Side-chain replacements in a minibinder against UPF0235 protein A2Y55_01805

The target was UPF0235 protein A2Y55_01805 from Actinomycetota, possibly a single domain of it, with the sequence: MKRPRTSLRLRVVPGAKRSGIVGRYGDAWKIRVVAAPEAGRANEAVLDVLAQTLDLPRRSLELTAGKASRDKVVALEGMTGEVADTMLAAAAESDR

The starting design was a 94-residue helical minibinder: GPALERAVDRFMRELLRDYEAARGLPPEEMRERLLRETARKARRARLPARIAREFLQLIAATDFDDRREVERLAREFERLRRRIAREIRRAARR

Predicted starting complex, target first:
């Protein structure tokens, strides 16, 4: 069986006091990151938050769109979209 | 360690209660309930995300329209719990 792949749409809020999954934002997940708004730093921080939250290796994550935008797309390898969404929803609830 | 093993055991009891409580629901509703409650309870128990993912993947891979697969799911949960318990014990011996 092939390893599952999925893409997540994200809305990123840089410069936060703490990183975390905020919740749904339309078809996207809203994520806050501590990193400064500079695109390269926020991009790395977003991948770190997702890898930690989903317990995936960093190499399983790829930023595929939105390098200079708050609206980003990240591809995941090793997890279905449904499982990812379920885990992100639980993480957002814990953070409230 | 012993604390993690106890947390997994408590989590399993809750998961099996959720499974039994949801058996009367329409297939898609049962599936949604189990996914949601499993993720919530695993996080509340502070289980490693890898452990939560394994249970979620098992639920997600089950065809809830197939009664035999649903009946088997409780046994699959217990098999998974036993494998995880062995891994926890093995890690503790290092």
């Amino acid at each position: 069986m092939k390893r599952p792949r999925t893409s997540l749409r994200l809305r990123v809020v840089p410069g936060a006091k703490r990183s975390g999954i905020v919740g749904r934002y339309g078809d996207a997940w809203k994520i806050r990151v501590v990193a400064a708004p500079e695109a390269g730093r926020a991009n790395e921080a977003v991948l770190d938050v997702l890898a930690q939250t989903l317990d995936l290796p960093r190499r399983s994550l790829e930023l595929t769109a939105g390098k200079a935008s708050r609206d980003k797309v990240v591809a995941l390898e090793g997890m279905t979209g449904e499982v990812a969404d379920t885990m992100l929803a639980a993480a957002a609830e814990s953070d409230r | 360690g012993p604390a993690l093993e106890r947390a997994v055991d408590r989590f399993m009891r809750e998961l099996l209660r959720d499974y039994e409580a949801a058996r009367g629901l329409p297939p898609e509703e049962m599936r949604e309930r189990l996914l949601r409650e499993t993720a919530r309870k695993a996080r509340r128990a502070r289980l490693p995300a890898r452990i939560a993912r394994e249970f979620l993947q098992l639920i997600a891979a089950t065809d809830f329209d197939d009664r035999r697969e649903v009946e088997r799911l409780a046994r699959e949960f217990e098999r998974l719990r036993r494998r995880i318990a062995r891994e926890i014990r093995r890690a503790a011996r290092r």

The site lay mainly along the target helix running from Glu82 to Ser94, with Asp55 and Met79 in neighboring loops. All structures and binding effects described here were inferred by computation, and none was observed experimentally.

From the binder's second helix, Arg31 and Arg40 formed salt bridges with target Glu82 and Glu93, while Leu35, Ala39 and Arg43 lay along the stretch of target between Glu82 and Ser94. From its third helix, Ala49 and Arg50 met target Asp55, Arg53 reached the backbone of target Leu54 and Asp55, and Leu56 covered target Val83, Thr86 and Met87. Each candidate was made from, and compared with, the best design so far, called the template. All replacements were in the binder.

The first candidate, L35M with R43K, was expected to be a weaker binder. Met35 reached beyond target Glu82 to Val83 and Thr86. Lys43 still touched target Ala91 and Ser94, but lost the arginine's contact with Ala90 and its hydrogen bond to Ser94. The wider reach of methionine thus brought no net benefit, although either replacement could have caused the decline.

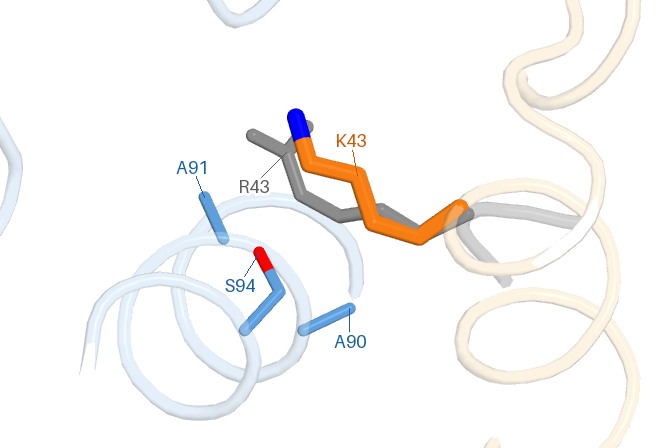
R43K beside target Ala90, Ala91 and Ser94, with the old side chain in gray, the new one in orange and target residues in blue. Only one of the repeated predictions is pictured each time, with dashes for its possible hydrogen bonds; the discussion ignores those that don't recur across predictions.

The pair M30G and R43V was favored by the calculation and became the template. Position 30 had no steady target contact with either side chain. Val43 gave up target Ala91 and the hydrogen bond to Ser94 but rested on Ala90, a reasonable match of two small nonpolar groups. The hydrogen bond was apparently dispensable, but the gain could not be assigned to valine alone.

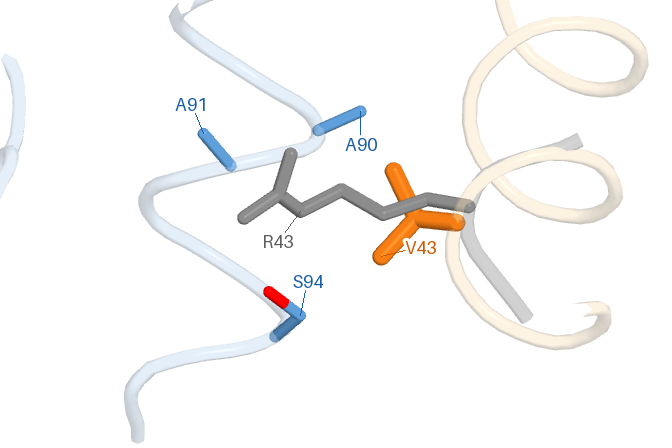
R43V with target Ala90, Ala91 and Ser94.

Combining R31Q with R53G was expected to reduce affinity greatly, and no reliable complex was obtained. Arg31 had paired with target Glu82, and neutral glutamine cannot form a salt bridge. Arg53 had hydrogen-bonded to the backbone of target Leu54 and Asp55, formed a salt bridge with Asp55, and lain against Met79 and Met87. Glycine has no side chain for these tasks and also tends to destabilize helices.

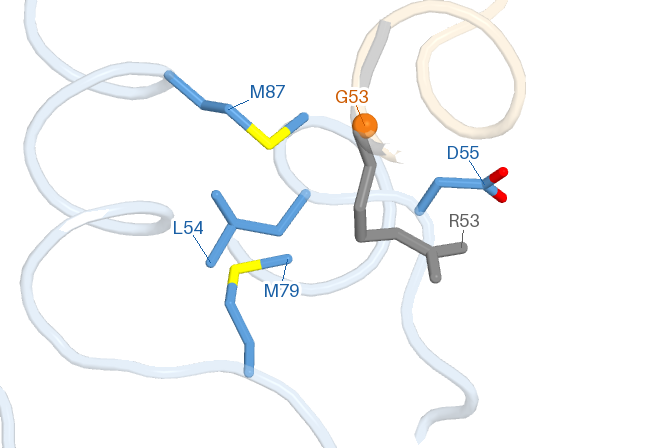
R53G laid onto the template's pose, with target Leu54, Asp55, Met79 and Met87.

For L35A with R53K, the predicted effect was strongly negative, and the binder's placement was uncertain. Alanine shortened the side chain that had leaned on target Glu82. Lysine preserved the charge at position 53, but its amino group cannot reproduce arginine's flat guanidinium group, which can donate hydrogen bonds to several acceptors at once. Keeping the charge was not enough in this pairing.

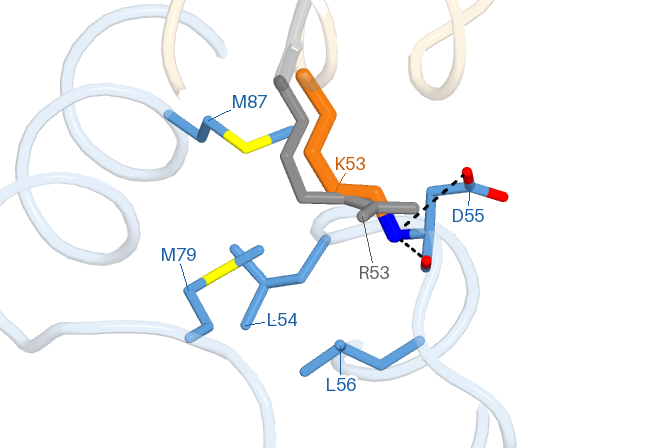
R53K near target Leu54, Asp55, Met79 and Met87.

The next candidate carried L35K and R53M and was strongly disfavored by the calculation. It also lacked a dependable binding mode. In principle, Lys35 could have paired with target Glu82, and Met53 could have nestled against target Met79 and Met87. Methionine, however, offers no side-chain donor for the target backbone, which may have contributed to the loss.

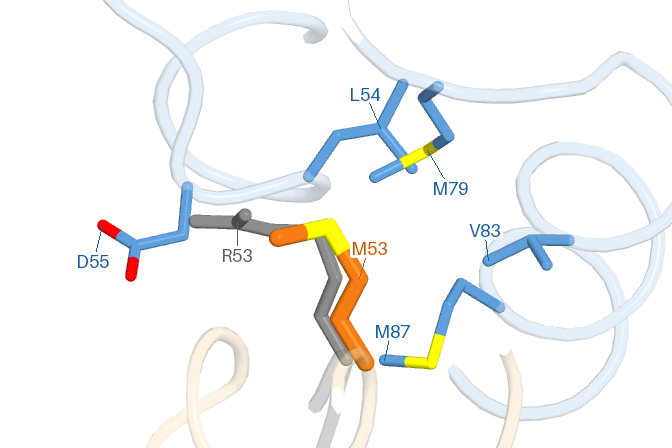
R53M among target Asp55, Met79, Val83 and Met87.

Introducing L56V and Q57E was expected to enhance affinity, and both replacements entered the template. Val56 kept target Val83 and Thr86 while releasing Met87. Gln57 had only grazed target Gly78 and Val83, whereas Glu57 settled against Val83. Nearby, binder Arg53 exchanged its backbone hydrogen bond with target Leu54 for one with Gly78, and binder Arg50 lost a backbone hydrogen bond with target Asp55. The smaller residue at position 56 may have let the helix sit differently.

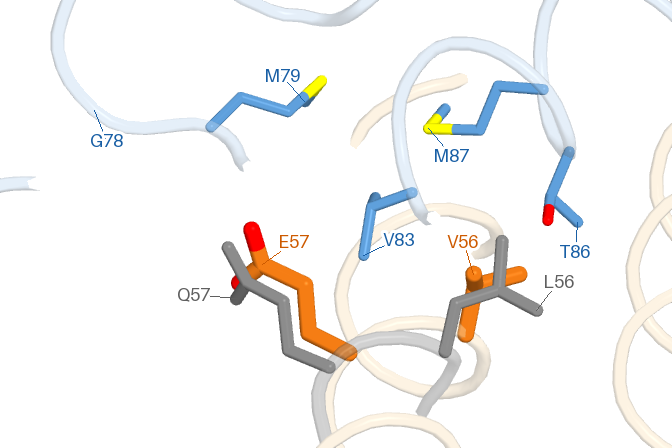
L56V and Q57E facing target Gly78, Val83, Thr86 and Met87.

M12L together with E57R was computed to be highly unfavorable. Position 12, in the first helix, remained away from the target. Arg57 lost the contact with target Val83, and binder Arg53 lost its hydrogen bond to target Gly78, although binder Ala52 gained a contact with target Met87. Positions 53 and 57 are one helical turn apart, so a second positive charge may have displaced Arg53.

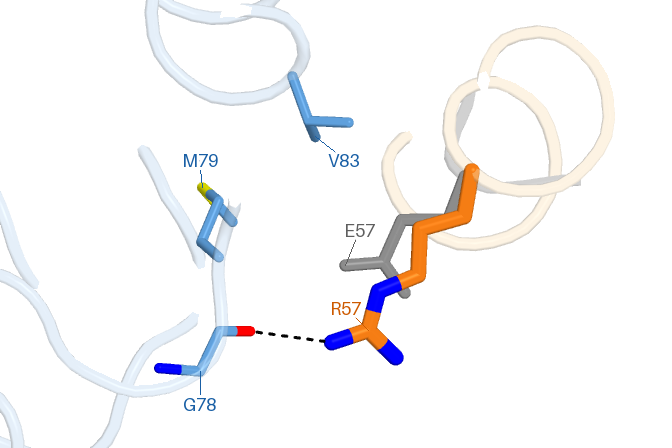
E57R near target Gly78, Met79 and Val83.

A candidate bearing L35V and A39L was expected to be a much weaker binder, and could not be placed with confidence. Leu35 had touched target Glu82, and Ala39 had sat against target Thr86. Valine shortened the first contact while leucine added bulk at the second. Crowding was a plausible cause, since an alanine in contact implies closely spaced backbones.

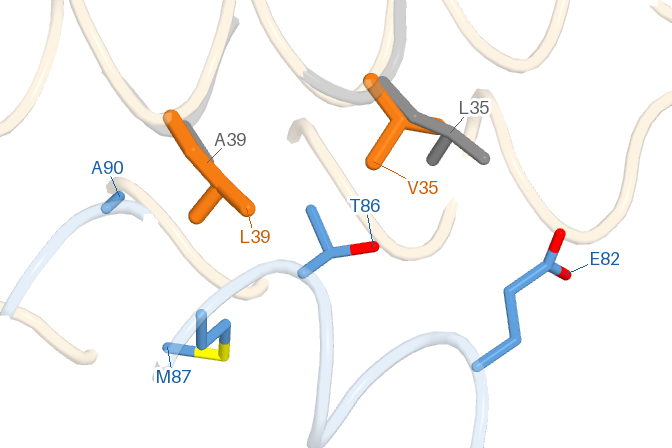
L35V and A39L laid onto the template's pose, with target Glu82, Thr86, Met87 and Ala90.

The predicted effect of R53E with A60G was strongly negative, and no convincing complex emerged. Arg53 had been donating hydrogen bonds to the backbone of target Asp55 and Gly78. Glutamate cannot do so, and would bring a negative charge toward Asp55. Ala60 had only skimmed target Glu82 and Val83, but glycine there could have loosened the helix.

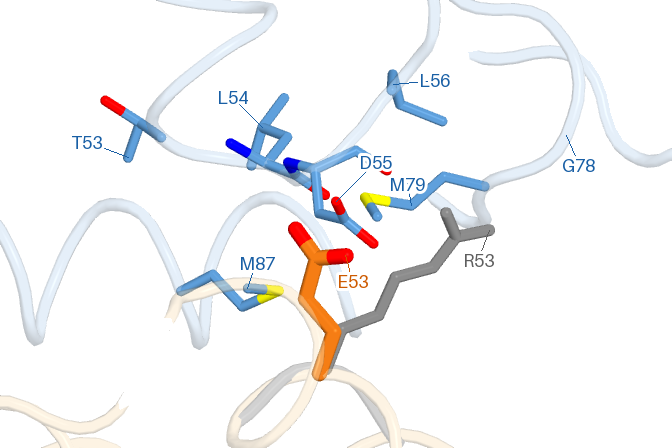
R53E laid onto the template's pose, with target Asp55, Gly78, Met79 and Met87.

With R40N and A52W, predicted affinity was essentially unchanged, and the template was retained. Asn40 lost the salt bridge with target Glu93 and made only glancing contact with that residue and Ala90. Trp52 rested on target Met87, which alanine had scarcely reached. Contacts from binder Ala39 to target Thr86 and from binder Arg50 to target Asp55 also disappeared. Either the Glu93 salt bridge contributed little or the tryptophan made up for it.

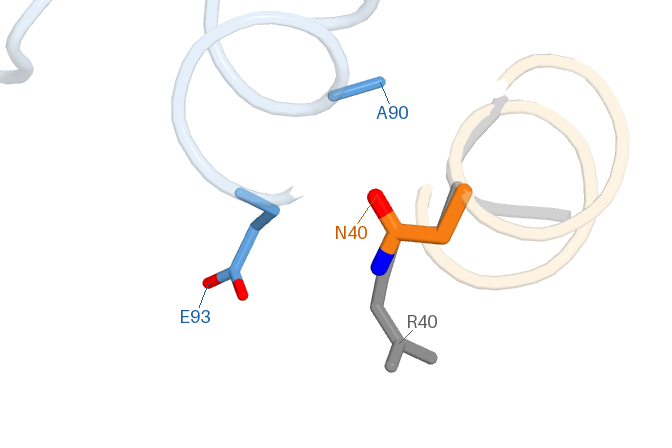
R40N beside target Ala90 and Glu93.

The combination of R50H and R53Y was strongly disfavored by the calculation. His50 added hydrogen bonds to target Asp55, and binder Ala49 also came into contact with it. Tyr53 bonded to the backbone of target Gly78 and lay against Met79 and Val83, but lost Met87 and the backbone bond to Asp55. Binder Val43 and Glu57 parted from target Ser94 and Val83, respectively. Tyrosine therefore reproduced only part of arginine's role, and the new bonds did not rescue the candidate.

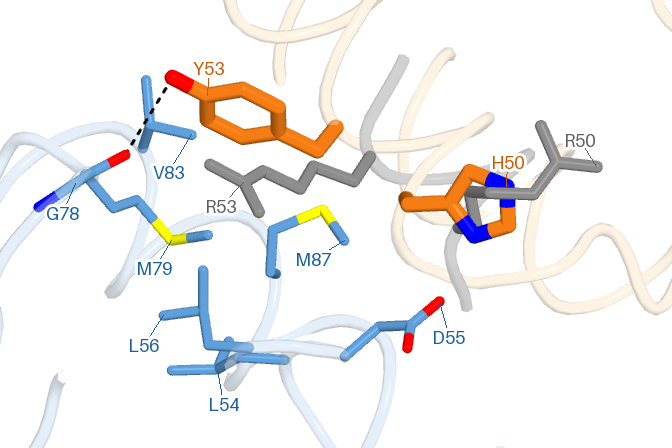
R53Y and R50H with target Asp55, Gly78, Met79, Val83 and Met87.

Pairing R31Y with R50H was expected to reduce affinity sharply. Tyr31 touched target Glu82 and hydrogen-bonded to it, but the salt bridge was gone. His50, in this setting, hardly reached target Asp55, on which Arg50 had rested. Two positive charges had been withdrawn from acidic target residues, a likely cost that a neutral hydrogen bond did not offset.

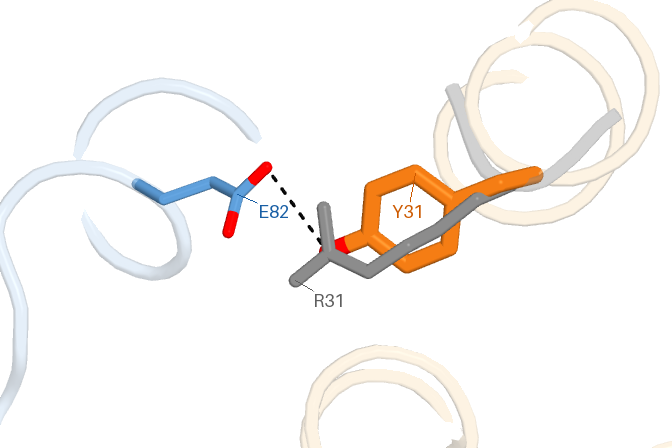
R31Y beside target Glu82.

V43T with A60K was computed to be very unfavorable, leaving the binding mode unresolved. Val43 had contacted target Ala90 and Ser94, and threonine has a similar shape with a hydroxyl in place of one methyl. Lysine was the larger change, putting a long charged chain where Ala60 had just brushed target Glu82 and Val83. It may have lacked room, though the two effects were not separated.

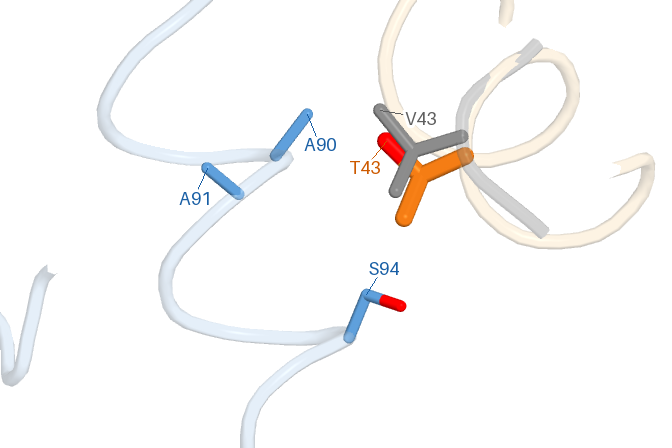
V43T laid onto the template's pose, with target Ala90, Ala91 and Ser94.

The candidate containing R31L and A52E was expected to bind far more weakly, and had no trustworthy placement. Leucine removed the charge that had paired with target Glu82. Glutamate introduced a charge where Ala52 had lightly touched the nonpolar target Met87. Both replacements were plausible chemical mismatches.

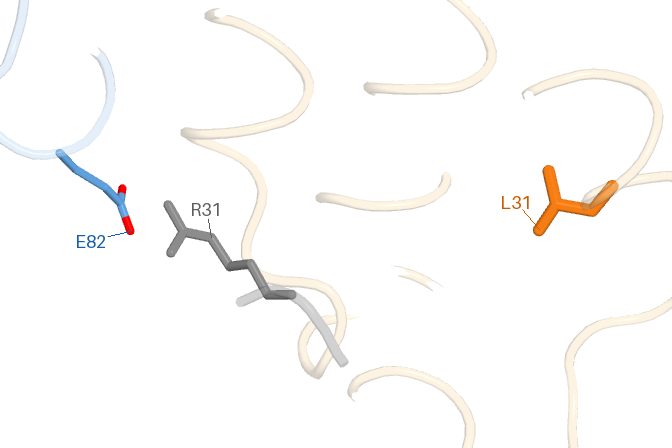
R31L laid onto the template's pose, with target Glu82.

V43R and E57Q, which restored two starting residues, were computed to be about neutral, so the template stood. Arg43 recovered target Ala91 and the hydrogen bond to Ser94 while keeping Ala90, and Gln57 contacted target Val83 as glutamate had. Unless the two effects cancelled, both positions accepted either residue. This hinted that the earlier gains owed more to M30G and L56V.

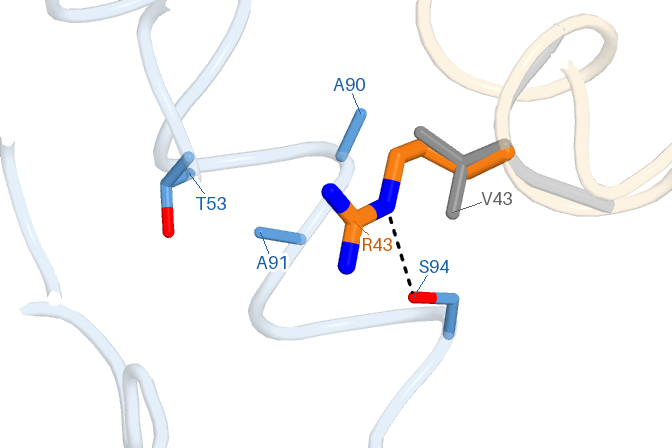
V43R near target Ala90, Ala91 and Ser94.

For R53S with V56I, the calculation predicted a large negative effect. Ile56 touched target Val83 and Thr86 just as valine had, and binder Arg50 regained a backbone hydrogen bond with target Asp55. Ser53, however, retained only target Met87, losing Met79 and the backbone bonds to Asp55 and Gly78. The contacts pointed to serine's short reach as the likelier cause.

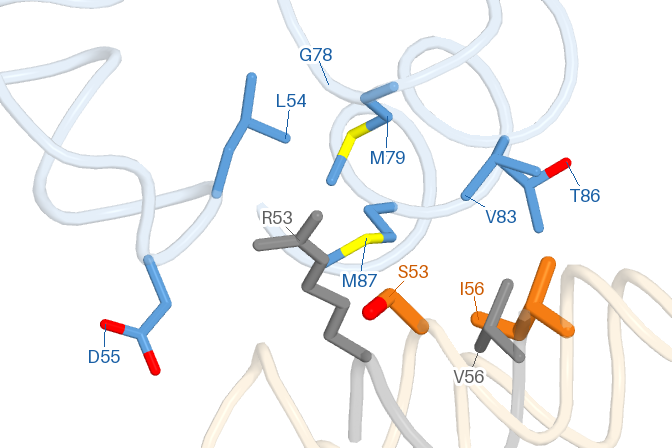
R53S and V56I with target Asp55, Gly78, Met79, Val83, Thr86 and Met87.

A candidate with D9G and E32K was expected to be a stronger binder and became the template. Neither position 9, in the first helix, nor position 32, in the second, had a steady target contact before or after, so the contacts did not explain the gain. The replacements made the binder more positive, which might suit a site bearing several acidic residues.

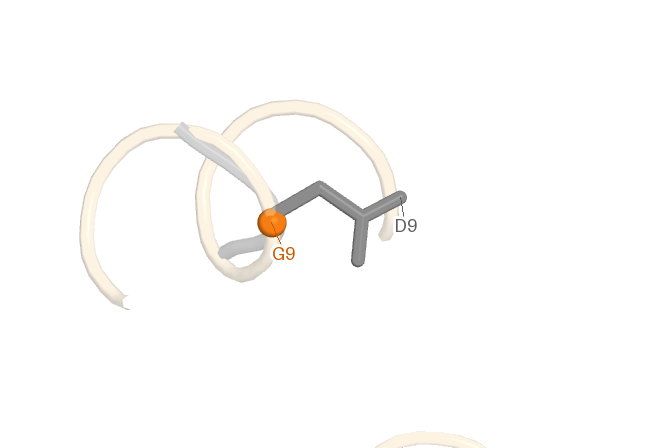
D9G, with no target residue close enough to be drawn.

A39E combined with R53A was computed to be strongly unfavorable and yielded no well-defined complex. Glutamate put bulk and charge where Ala39 had fitted against target Thr86. Alanine at position 53 could neither reach the backbone of target Asp55 and Gly78 nor span Met79 and Met87 as arginine had.

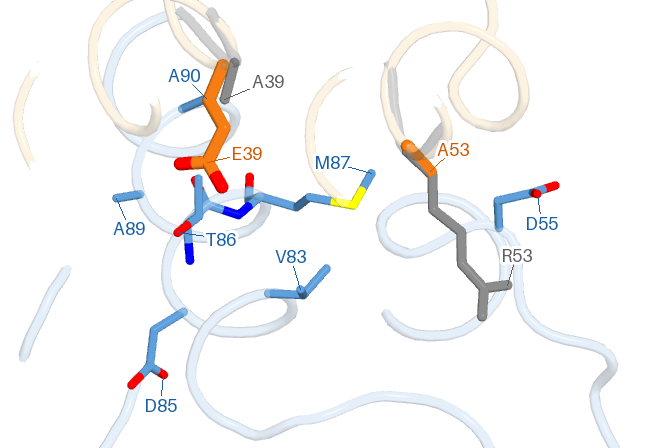
R53A and A39E laid onto the template's pose, with target Asp55, Thr86, Met87 and Ala90.

The best design overall carried D9G, M30G, E32K, R43V, L56V and Q57E. It had a confidently modelled interface and was expected to be a much stronger binder than the starting design. Its sequence was: GPALERAVGRFMRELLRDYEAARGLPPEEGRKRLLRETARKAVRARLPARIAREFVELIAATDFDDRREVERLAREFERLRRRIAREIRRAARR

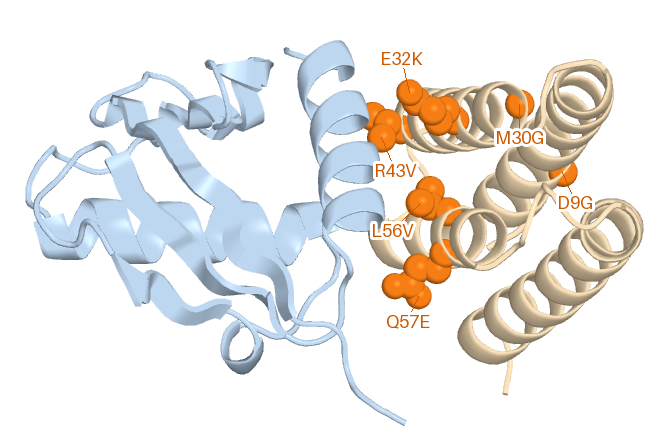
The whole final complex, with the target in pale blue, the binder in pale orange and the side chains that differ from the start as orange spheres.

For this target, the predictions favored two binder arginines above all. Arg53 joined hydrogen bonds to the backbone of target Asp55 and Gly78 with packing against Met79 and Met87, and Arg31 supplied a salt bridge to target Glu82. Every candidate that replaced either was strongly disfavored, although each also carried a second replacement.

Around these, the predictions favored modest nonpolar side chains in the binder: leucine at 35 against target Glu82, alanine at 39 against target Thr86, valine at 56 over target Val83 and Thr86, and alanine at 60. Arginine at 50 was preferred beside target Asp55. There was more latitude at position 43, where valine or arginine covered target Ala90, and at 57, where glutamate or glutamine met target Val83. The salt bridge from binder Arg40 to target Glu93 appeared expendable, at least with tryptophan at 52. The changes to avoid, on this paired evidence, were loss of either key arginine, added bulk at 39 or 60, a negative charge at 52 and a positive charge at 57.